Mutating a minibinder against a Methanofollis nucleotidyltransferase domain protein

The target was a polymerase beta nucleotidyltransferase domain-containing protein from Methanofollis.

Target sequence: MDSPGADLFGPETGRLHLLDREERARLLREIGFVMGRFPAVSLGYVFGSFLRGPFHDLDCAVLLSGSFSPYEAMKVARRIEGEIERAIGYLCVVECRVLNDAPVSFAYEVIRTGRAVYVREPAARVRYEAGLISAWQDYRETLVWFNRRYLGGSP

Starting binder sequence: QSFLELIKSYKNPEVIEKALIYYLLIQDIYEEAEDDDDDDEAEEKIEDLMENVAEFAKEVENQ

Structure prediction before any mutation:
Amino acid sequence: MDSPGADLFGPETGRLHLLDREERARLLREIGFVMGRFPAVSLGYVFGSFLRGPFHDLDCAVLLSGSFSPYEAMKVARRIEGEIERAIGYLCVVECRVLNDAPVSFAYEVIRTGRAVYVREPAARVRYEAGLISAWQDYRETLVWFNRRYLGGSP
Amino acid sequence: QSFLELIKSYKNPEVIEKALIYYLLIQDIYEEAEDDDDDDEAEEKIEDLMENVAEFAKEVENQ
């Protein structure tokens, strides 16, 4: 049978983790519950490799309601990280990013590739995501225009 | 394309606007999925986005 030494170096000892579909779904629900305990959180996402396959860390992102200084937002994010780490049994490091002041390109990747795990108000989610998609499209159109203008003429 | 047909059924201007904007995201997801074998994951994501828009439409039109 398997040796005891193999158990000491299992998936949780700083290696890549792989979860089956049911365990991943359970953790996503638990993460959503944790985020919902924070009154400041209006939307929460999980993104990155946790959703797709092997992973080292858990990446999440939150949109905070109201007005927060960068310091206040960072403190909320750190508390969310700790509570999620506890809820997942310290499986891995959790990194929580705040969307409110994030670059448009980053926030767009979060909604494109991620999974919404907490939504306080569904209509607010749609308004946020539509605004972000629009801002991303404007940015992309500006870059395309600039590249054509810069590279389109022959010197 | 079935999403574009669904958009035609909406009457509220705000719903139509948000749905057309979401279509841009849906197209990006399709473009990324064409390069590999994760079409099932992309389809599940797109279904979630379509449901989100449909629920928005229901909420706005019931107010």
């Amino acid at each position: 049978m398997d040796s005891p030494g193999a158990d000491l170096f299992g998936p949780e000892t700083g290696r890549l983790h792989l979860l089956d579909r049911e365990e991943r779904a359970r953790l996503l629900r638990e993460i959503g519950f944790v985020m919902g305990r924070f009154p400041a959180v209006s939307l929460g996402y999980v993104f990155g490799s946790f959703l797709r396959g092997p992973f080292h860390d858990l990446d999440c992102a939150v949109l905070l309601s109201g007005s927060f200084s960068p310091y206040e937002a960072m403190k909320v994010a750190r508390r969310i990280e700790g509570e999620i780490e506890r809820a997942i049994g310290y499986l891995c490091v959790v990194e929580c990013r705040v969307l409110n002041d994030a670059p448009v390109s980053f926030a767009y990747e979060v909604i494109r590739t991620g999974r919404a795990v907490y939504v306080r108000e569904p209509a607010a989610r749609v308004r946020y995501e539509a605004g972000l998609i629009s801002a991303w499209q404007d940015y992309r159109e500006t870059l395309v225009w600039f590249n054509r203008r810069y590279l389109g003429g022959s010197p | 394309q079935s999403f574009l047909e669904l958009i035609k059924s909406y009457k509220n201007p705000e719903v139509i606007e948000k749905a057309l904007i979401y279509y841009l995201l849906i197209q990006d997801i399709y473009e990324e999925a064409e390069d590999d074998d994760d079409d099932d994951e992309a389809e599940e994501k797109i279904e979630d986005l379509m449901e989100n828009v449909a629920e928005f439409a229901k909420e706005v039109e019931n107010q």

All structures and binding changes here came from computer predictions of each variant's interface, not from measurements.

Trial 1 made two mutations in the binder, E to K at position 14 and L to M at position 25, both in helix 2. E14 had formed a salt bridge with target R127, while L25 had rested against target Y108, I111, R112 and I133. The pair was computed to be neutral, so the starting design remained the parent, the design on which the next mutations were made. K14 found no lasting partner, M25 kept the leucine's neighbors, and binder E32 gained a salt bridge with target R112. Methionine was probably a tolerable hydrophobic substitute, although opposing effects could have canceled.

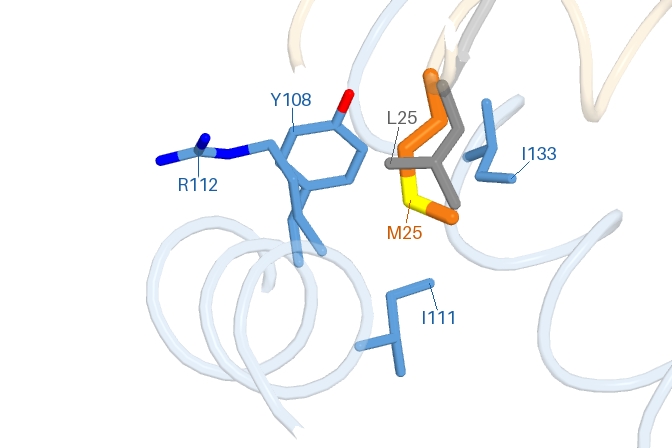
L to M at position 25, with the old side chain gray, the new one orange, and target Y108, I111, R112 and I133 blue. The close-ups each come from a single predicted structure, whose polar contacts are dashed; the text counts only contacts that most of the models share.

Trial 2 changed D to E at position 40, a helix 3 site with no persistent target contact. Predicted binding was essentially unchanged, and the parent was kept. The longer side chain reached target R21 and formed a salt bridge. Such pairs often gain little when water competes for both charges, which may have been the case here.

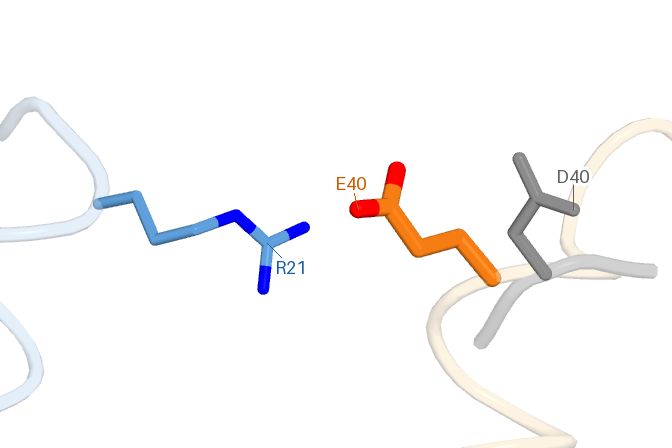
D to E at position 40, beside target R21.

Trial 3 changed L to Y at position 49 in helix 3, where the leucine had only grazed target R125 and E129. The mutation was computed to be favorable and was carried forward. Y49 lightly touched the same residues and target I111. Elsewhere, binder Y22 traded target A130 for I133, binder K45 added a hydrogen bond to the backbone of target R112, and binder E59 met target A123. The larger ring may have settled its neighbors against the target, since its own contacts explained little.

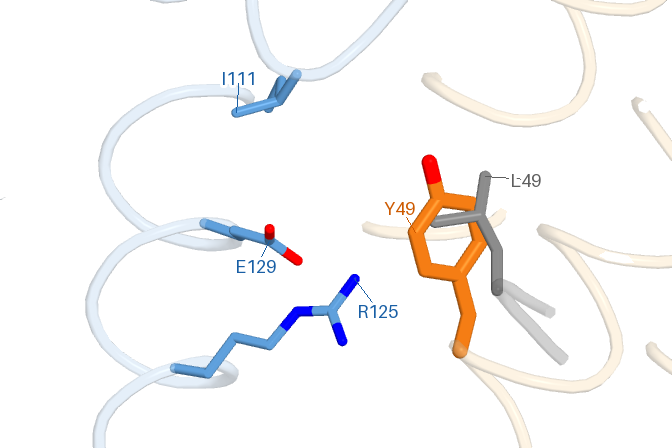
L to Y at position 49, with target I111, R125 and E129.

Trial 4 combined E to D at position 44 with K to E at position 45. In the parent, E44 had paired with target R115, and K45 had donated hydrogen bonds to the target backbone at I111, R112 and G114. This combination was computed to be strongly unfavorable and was discarded. The variant could not be placed reliably on the target. Glutamate cannot normally donate hydrogen bonds to backbone carbonyls, which offered a likely explanation, but the shorter acid at position 44 may also have contributed.

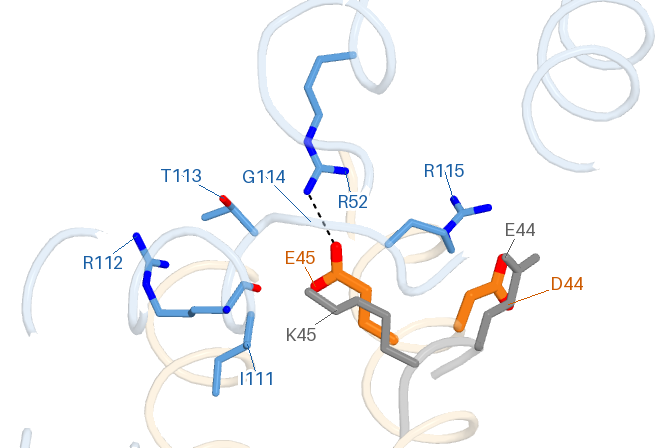
E to D at position 44 and K to E at position 45, near target I111, R112, G114 and R115.

Trial 5 changed Y to F at position 22 and I to V at position 29, both in helix 2. Y22 had lain against target V126, E129 and I133 and hydrogen bonded to E129, whereas I29 had just brushed target R112. The computed effect was very unfavorable, and the parent stayed. F22 retained the ring contacts but lacked the hydroxyl for that bond, and V29 still brushed R112. Binder Y49 now bonded to target E129, while binder L25 lost target I111. The missing hydroxyl was a plausible cause, though neither mutation was tested alone.

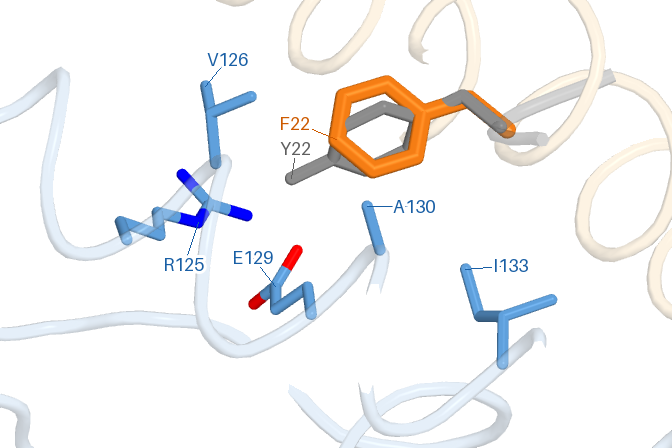
Y to F at position 22, with target V126, E129, A130 and I133.

Trial 6 introduced K to I at position 18 in helix 2 and N to A at position 52 in helix 3. K18 had contacted target V126 and A130, and N52 had contacted target P122 and R125. Together they were computed to be favorable, and the variant became the parent. I18 kept the lysine's partners, while A52 only skimmed target R125 and V126. Binder Y49 gained a hydrogen bond to the backbone of target I111, as binder K45 lost its bonds to I111 and G114. Isoleucine probably suited the nonpolar valine and alanine better than lysine had, but its share of the gain was not isolated.

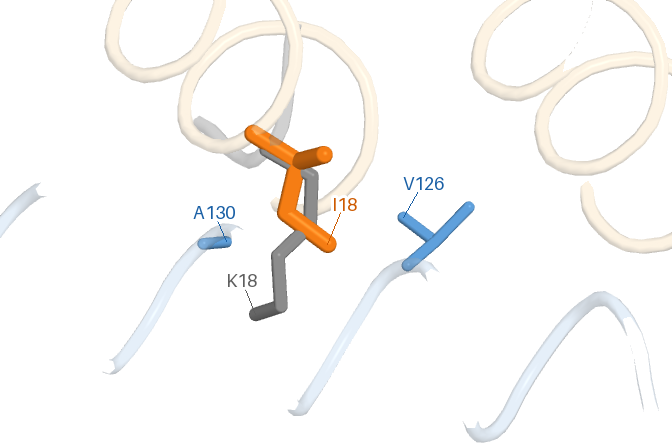
K to I at position 18, next to target V126 and A130.

Trial 7 tested D to E at position 40 in this new parent, where D40 had made marginal contact with target R21. The change was computed to be neutral and was left behind. E40 lay more fully against R21, apparently without adding much to the interface.

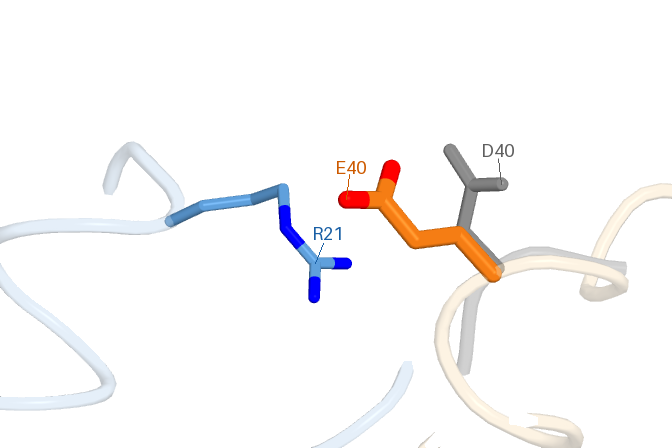
D to E at position 40, shown with target R21.

Trial 8 changed E to I at position 41 and K to Q at position 45, both in helix 3. E41 had formed salt bridges with target R21 and R24. K45 had bonded to the backbone of target R112 and T113 and leaned on R115. The computed result was favorable, so both mutations entered the parent. I41 rested against target R52, and Q45 hydrogen bonded to the backbone of target R112 and G114. Glutamine may have helped by supplying a donor without placing positive charge among arginines, and isoleucine by covering the aliphatic part of R52. Either could have produced the gain.

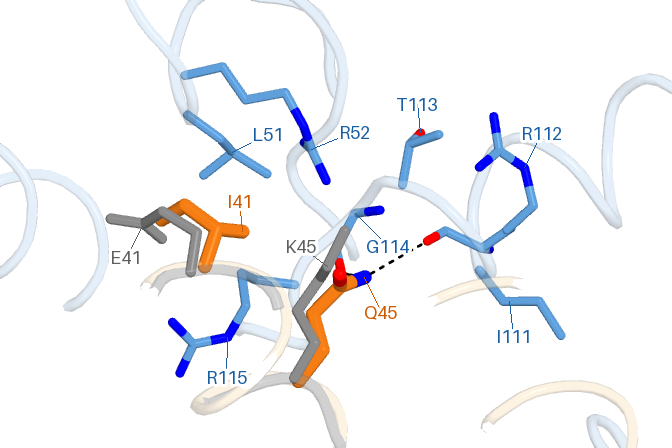
E to I at position 41 and K to Q at position 45, with target R52, R112, T113, G114 and R115.

Trial 9 paired E to D at position 44 with D to A at position 48. These helix 3 acids had formed salt bridges with target R115 and R125, respectively. The pair was computed to be unfavorable and was not kept. D44 switched to target R21, and A48 had no stable contact. Losing either original bridge could have accounted for the decline.

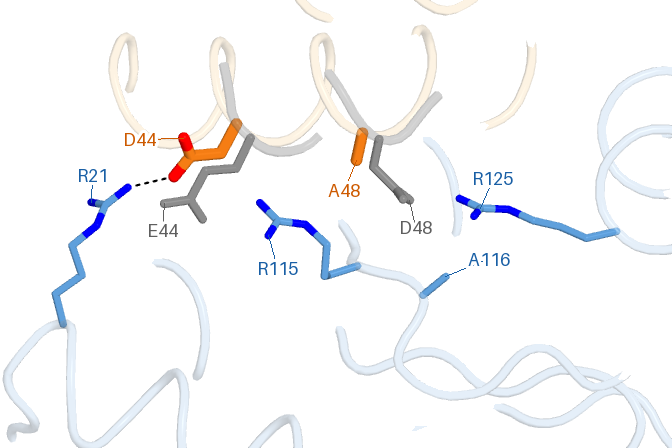
E to D at position 44 and D to A at position 48, with target R21, R115, A116 and R125.

Trial 10 made the mutations E to D at position 32 in helix 2 and D to E at position 40. E32 had lain against target R112, and D40 had grazed target R21. Computed binding stayed about level, leaving the parent in place. Both new side chains formed salt bridges with those same arginines, suggesting that extra charge pairs at these sites were worth little.

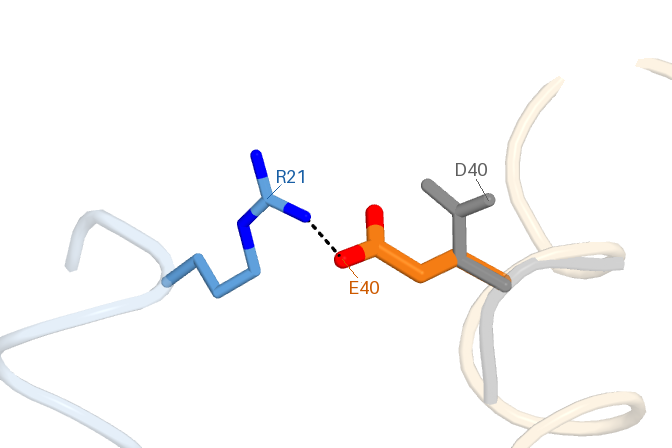
D to E at position 40, near target R21.

Trial 11 combined D to E at position 40 with E to D at position 55, farther along helix 3. D40 had scarcely reached target R21, while E55 had rested on target P122. This variant was computed to be neutral and was set aside. E40 bridged to R21, D55 lost contact, and binder I41 picked up target L51 and R115. Small gains and losses may have balanced, or none may have mattered much.

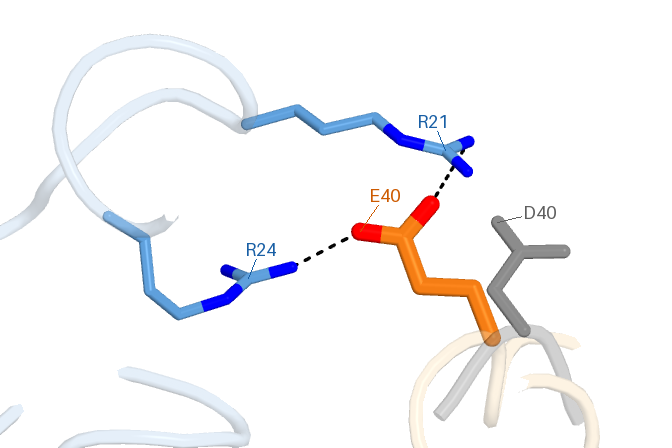
D to E at position 40, with target R21 and R24.

Trial 12 changed I to M at position 18 and L to W at position 25. I18 had covered target V126 and A130, and L25 had sat among target Y108, I111, R112 and I133. The mutations were computed to be highly unfavorable, and the parent was retained. M18 touched only V126. W25 kept the leucine's neighbors and hydrogen bonded to Y108, but binder D28 lost its own bond to that residue. Binder Y22 and L24 also lost target A130 and Q137, respectively. The bulky indole may have displaced helix 2, although the methionine could have shared responsibility.

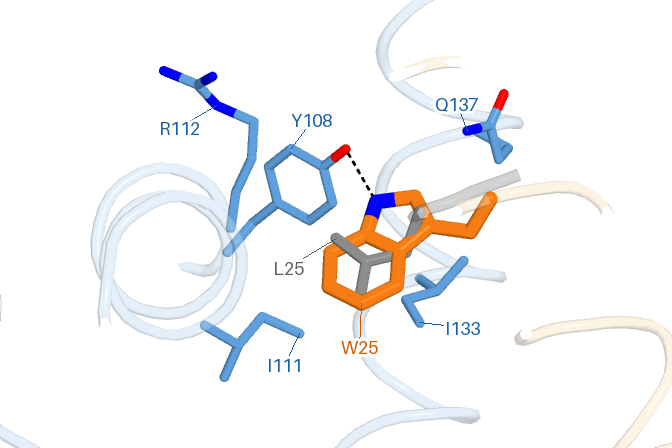
L to W at position 25, among target Y108, I111, R112, I133 and Q137.

Trial 13 changed only D to A at position 48, where the aspartate had paired with target R125. On its own, the mutation was computed to be unfavorable, and it was dropped. A48 made no lasting contact, and nothing else in the interface changed. This pointed to a useful salt bridge and showed that the alanine could have sufficed for the decline in trial 9.

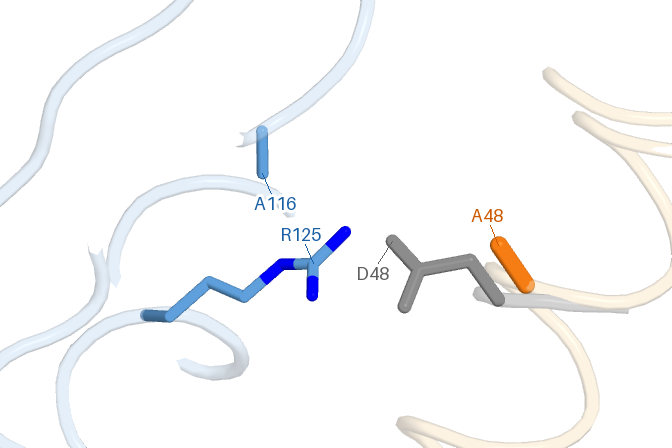
D to A at position 48, beside target A116 and R125.

Trial 14 introduced S to T at position 2 in helix 1 and I to A at position 21 in helix 2. S2 had lacked a regular target partner, while I21 had touched target A130 and I133. The computed effect was neutral, so neither mutation was adopted. T2 remained unengaged, and A21 still reached both residues, suggesting that a methyl group was enough at this site.

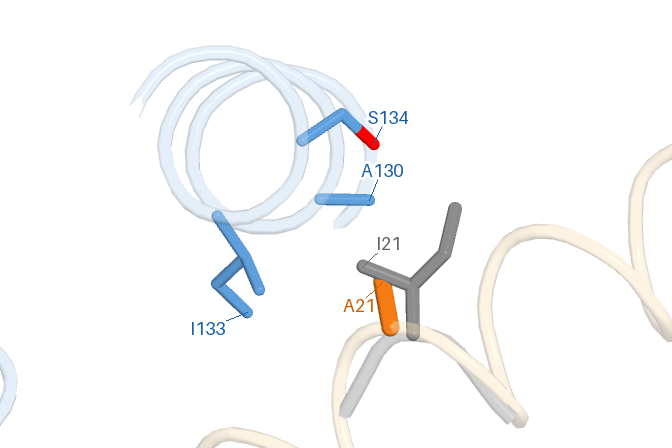
I to A at position 21, with target A130, I133 and S134.

Trial 15 changed D to Y at position 39, a helix 3 residue that had made no consistent contact with the target. Predicted binding hardly moved, and the parent stood. Y39 also found no partner, so its aromatic surface presumably had nothing to bury itself against.

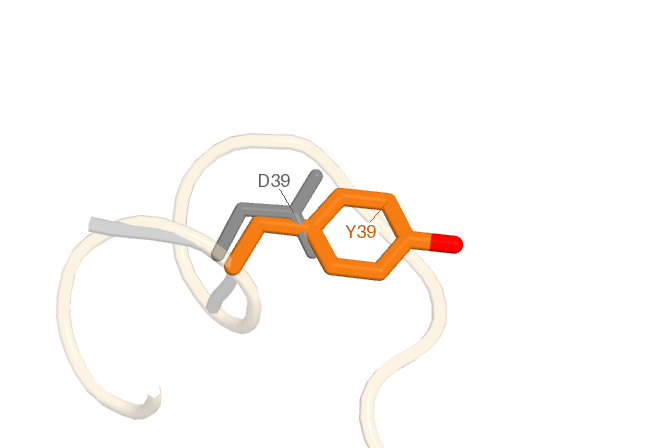
D to Y at position 39, with no target residue close enough to be drawn.

Trial 16 combined D to N at position 38 with D to E at position 40. D38 had formed a salt bridge with target R52, and D40 had lightly touched target R21. The pair was computed to be neutral and was not carried forward. N38 only brushed R52, while E40 bridged to target R21 and R24. Since glutamate at position 40 had brought no gain by itself, the bridge from D38 was probably dispensable, though compensation remained possible.

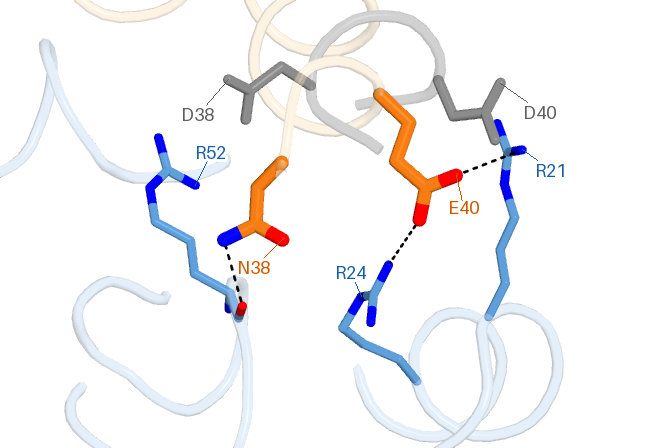
D to N at position 38 and D to E at position 40, with target R21, R24 and R52.

Trial 17 changed L to D at position 25 and I to D at position 41. L25 had nestled against target Y108, I111, R112 and I133, and I41 against target R52. The outcome was computed to be strongly unfavorable, and the variant was rejected. No reliable bound arrangement emerged. Position 41 had held an acid in earlier parents, so the cost of burying a charge in the largely hydrophobic site around position 25 was the likelier cause, though it was not tested separately.

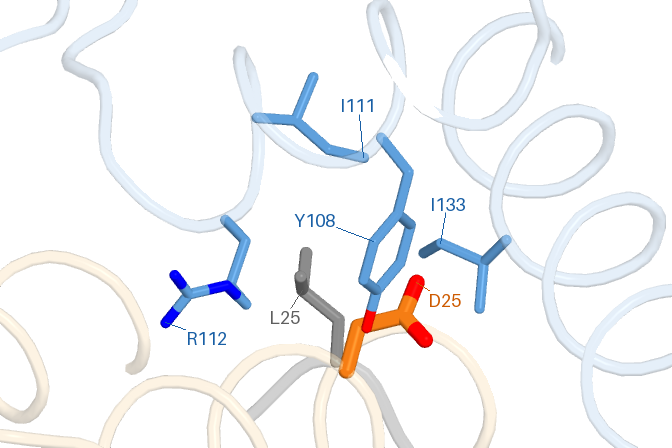
L to D at position 25, with the variant laid onto the parent's pose beside target Y108, I111, R112 and I133.

Trial 18 made the single mutation I to A at position 21, where the isoleucine had contacted target A130 and I133. It was computed to be neutral, and the parent was unchanged. A21 preserved both contacts, supporting the inference from trial 14 that this position did not need a large side chain.

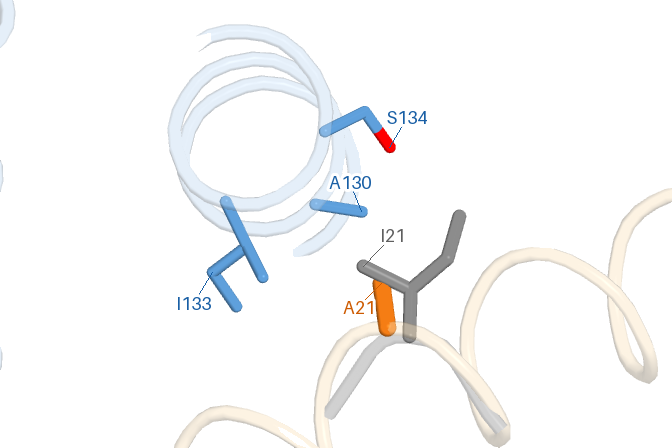
I to A at position 21, near target A130, I133 and S134.

The best design overall was the parent established in trial 8. It carried K to I at position 18, E to I at position 41, K to Q at position 45, L to Y at position 49 and N to A at position 52. Together these mutations were computed to be strongly favorable relative to the start, and the interface was predicted with confidence.

Final binder sequence: QSFLELIKSYKNPEVIEIALIYYLLIQDIYEEAEDDDDDDIAEEQIEDYMEAVAEFAKEVENQ

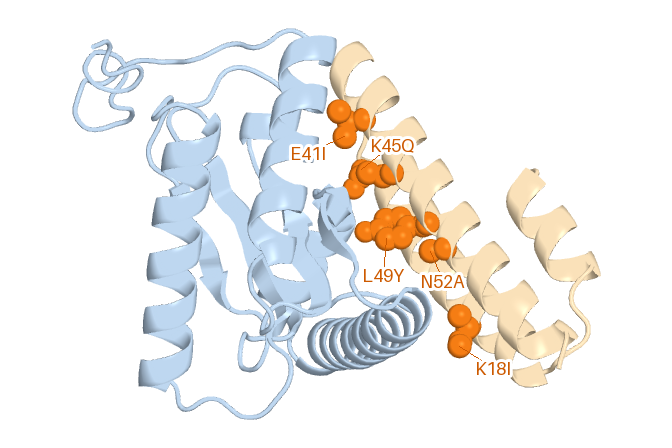
The whole final complex, with the target pale blue, the binder pale orange and the side chains that differ from the start as orange spheres.

The predictions favored a binder that engaged this target through helices 2 and 3, combining hydrophobic packing with well-placed polar groups. On helix 2, they favored a medium-sized nonpolar residue at position 25 against target Y108, I111, R112 and I133, and tyrosine at position 22 to bond with target E129. Binder D28 supported this face through target Y108 and R140, but was never varied. On helix 3, single mutations supported tyrosine at position 49, near target I111 and E129, and aspartate at position 48, opposite target R125. Paired mutations supported isoleucine at 18 with alanine at 52, and isoleucine at 41 with a neutral hydrogen bond donor at 45 facing the target backbone.

The predictions disfavored removing the acid at position 48. On the evidence of paired mutations, they also argued against tryptophan or aspartate at 25, phenylalanine at 22 and glutamate at 45. Binder position 21 tolerated a smaller side chain, and the changes tried at positions 32, 38, 39, 40 and 55 made little difference. Although the target site was rich in arginine, simply adding salt bridges did not improve predicted binding.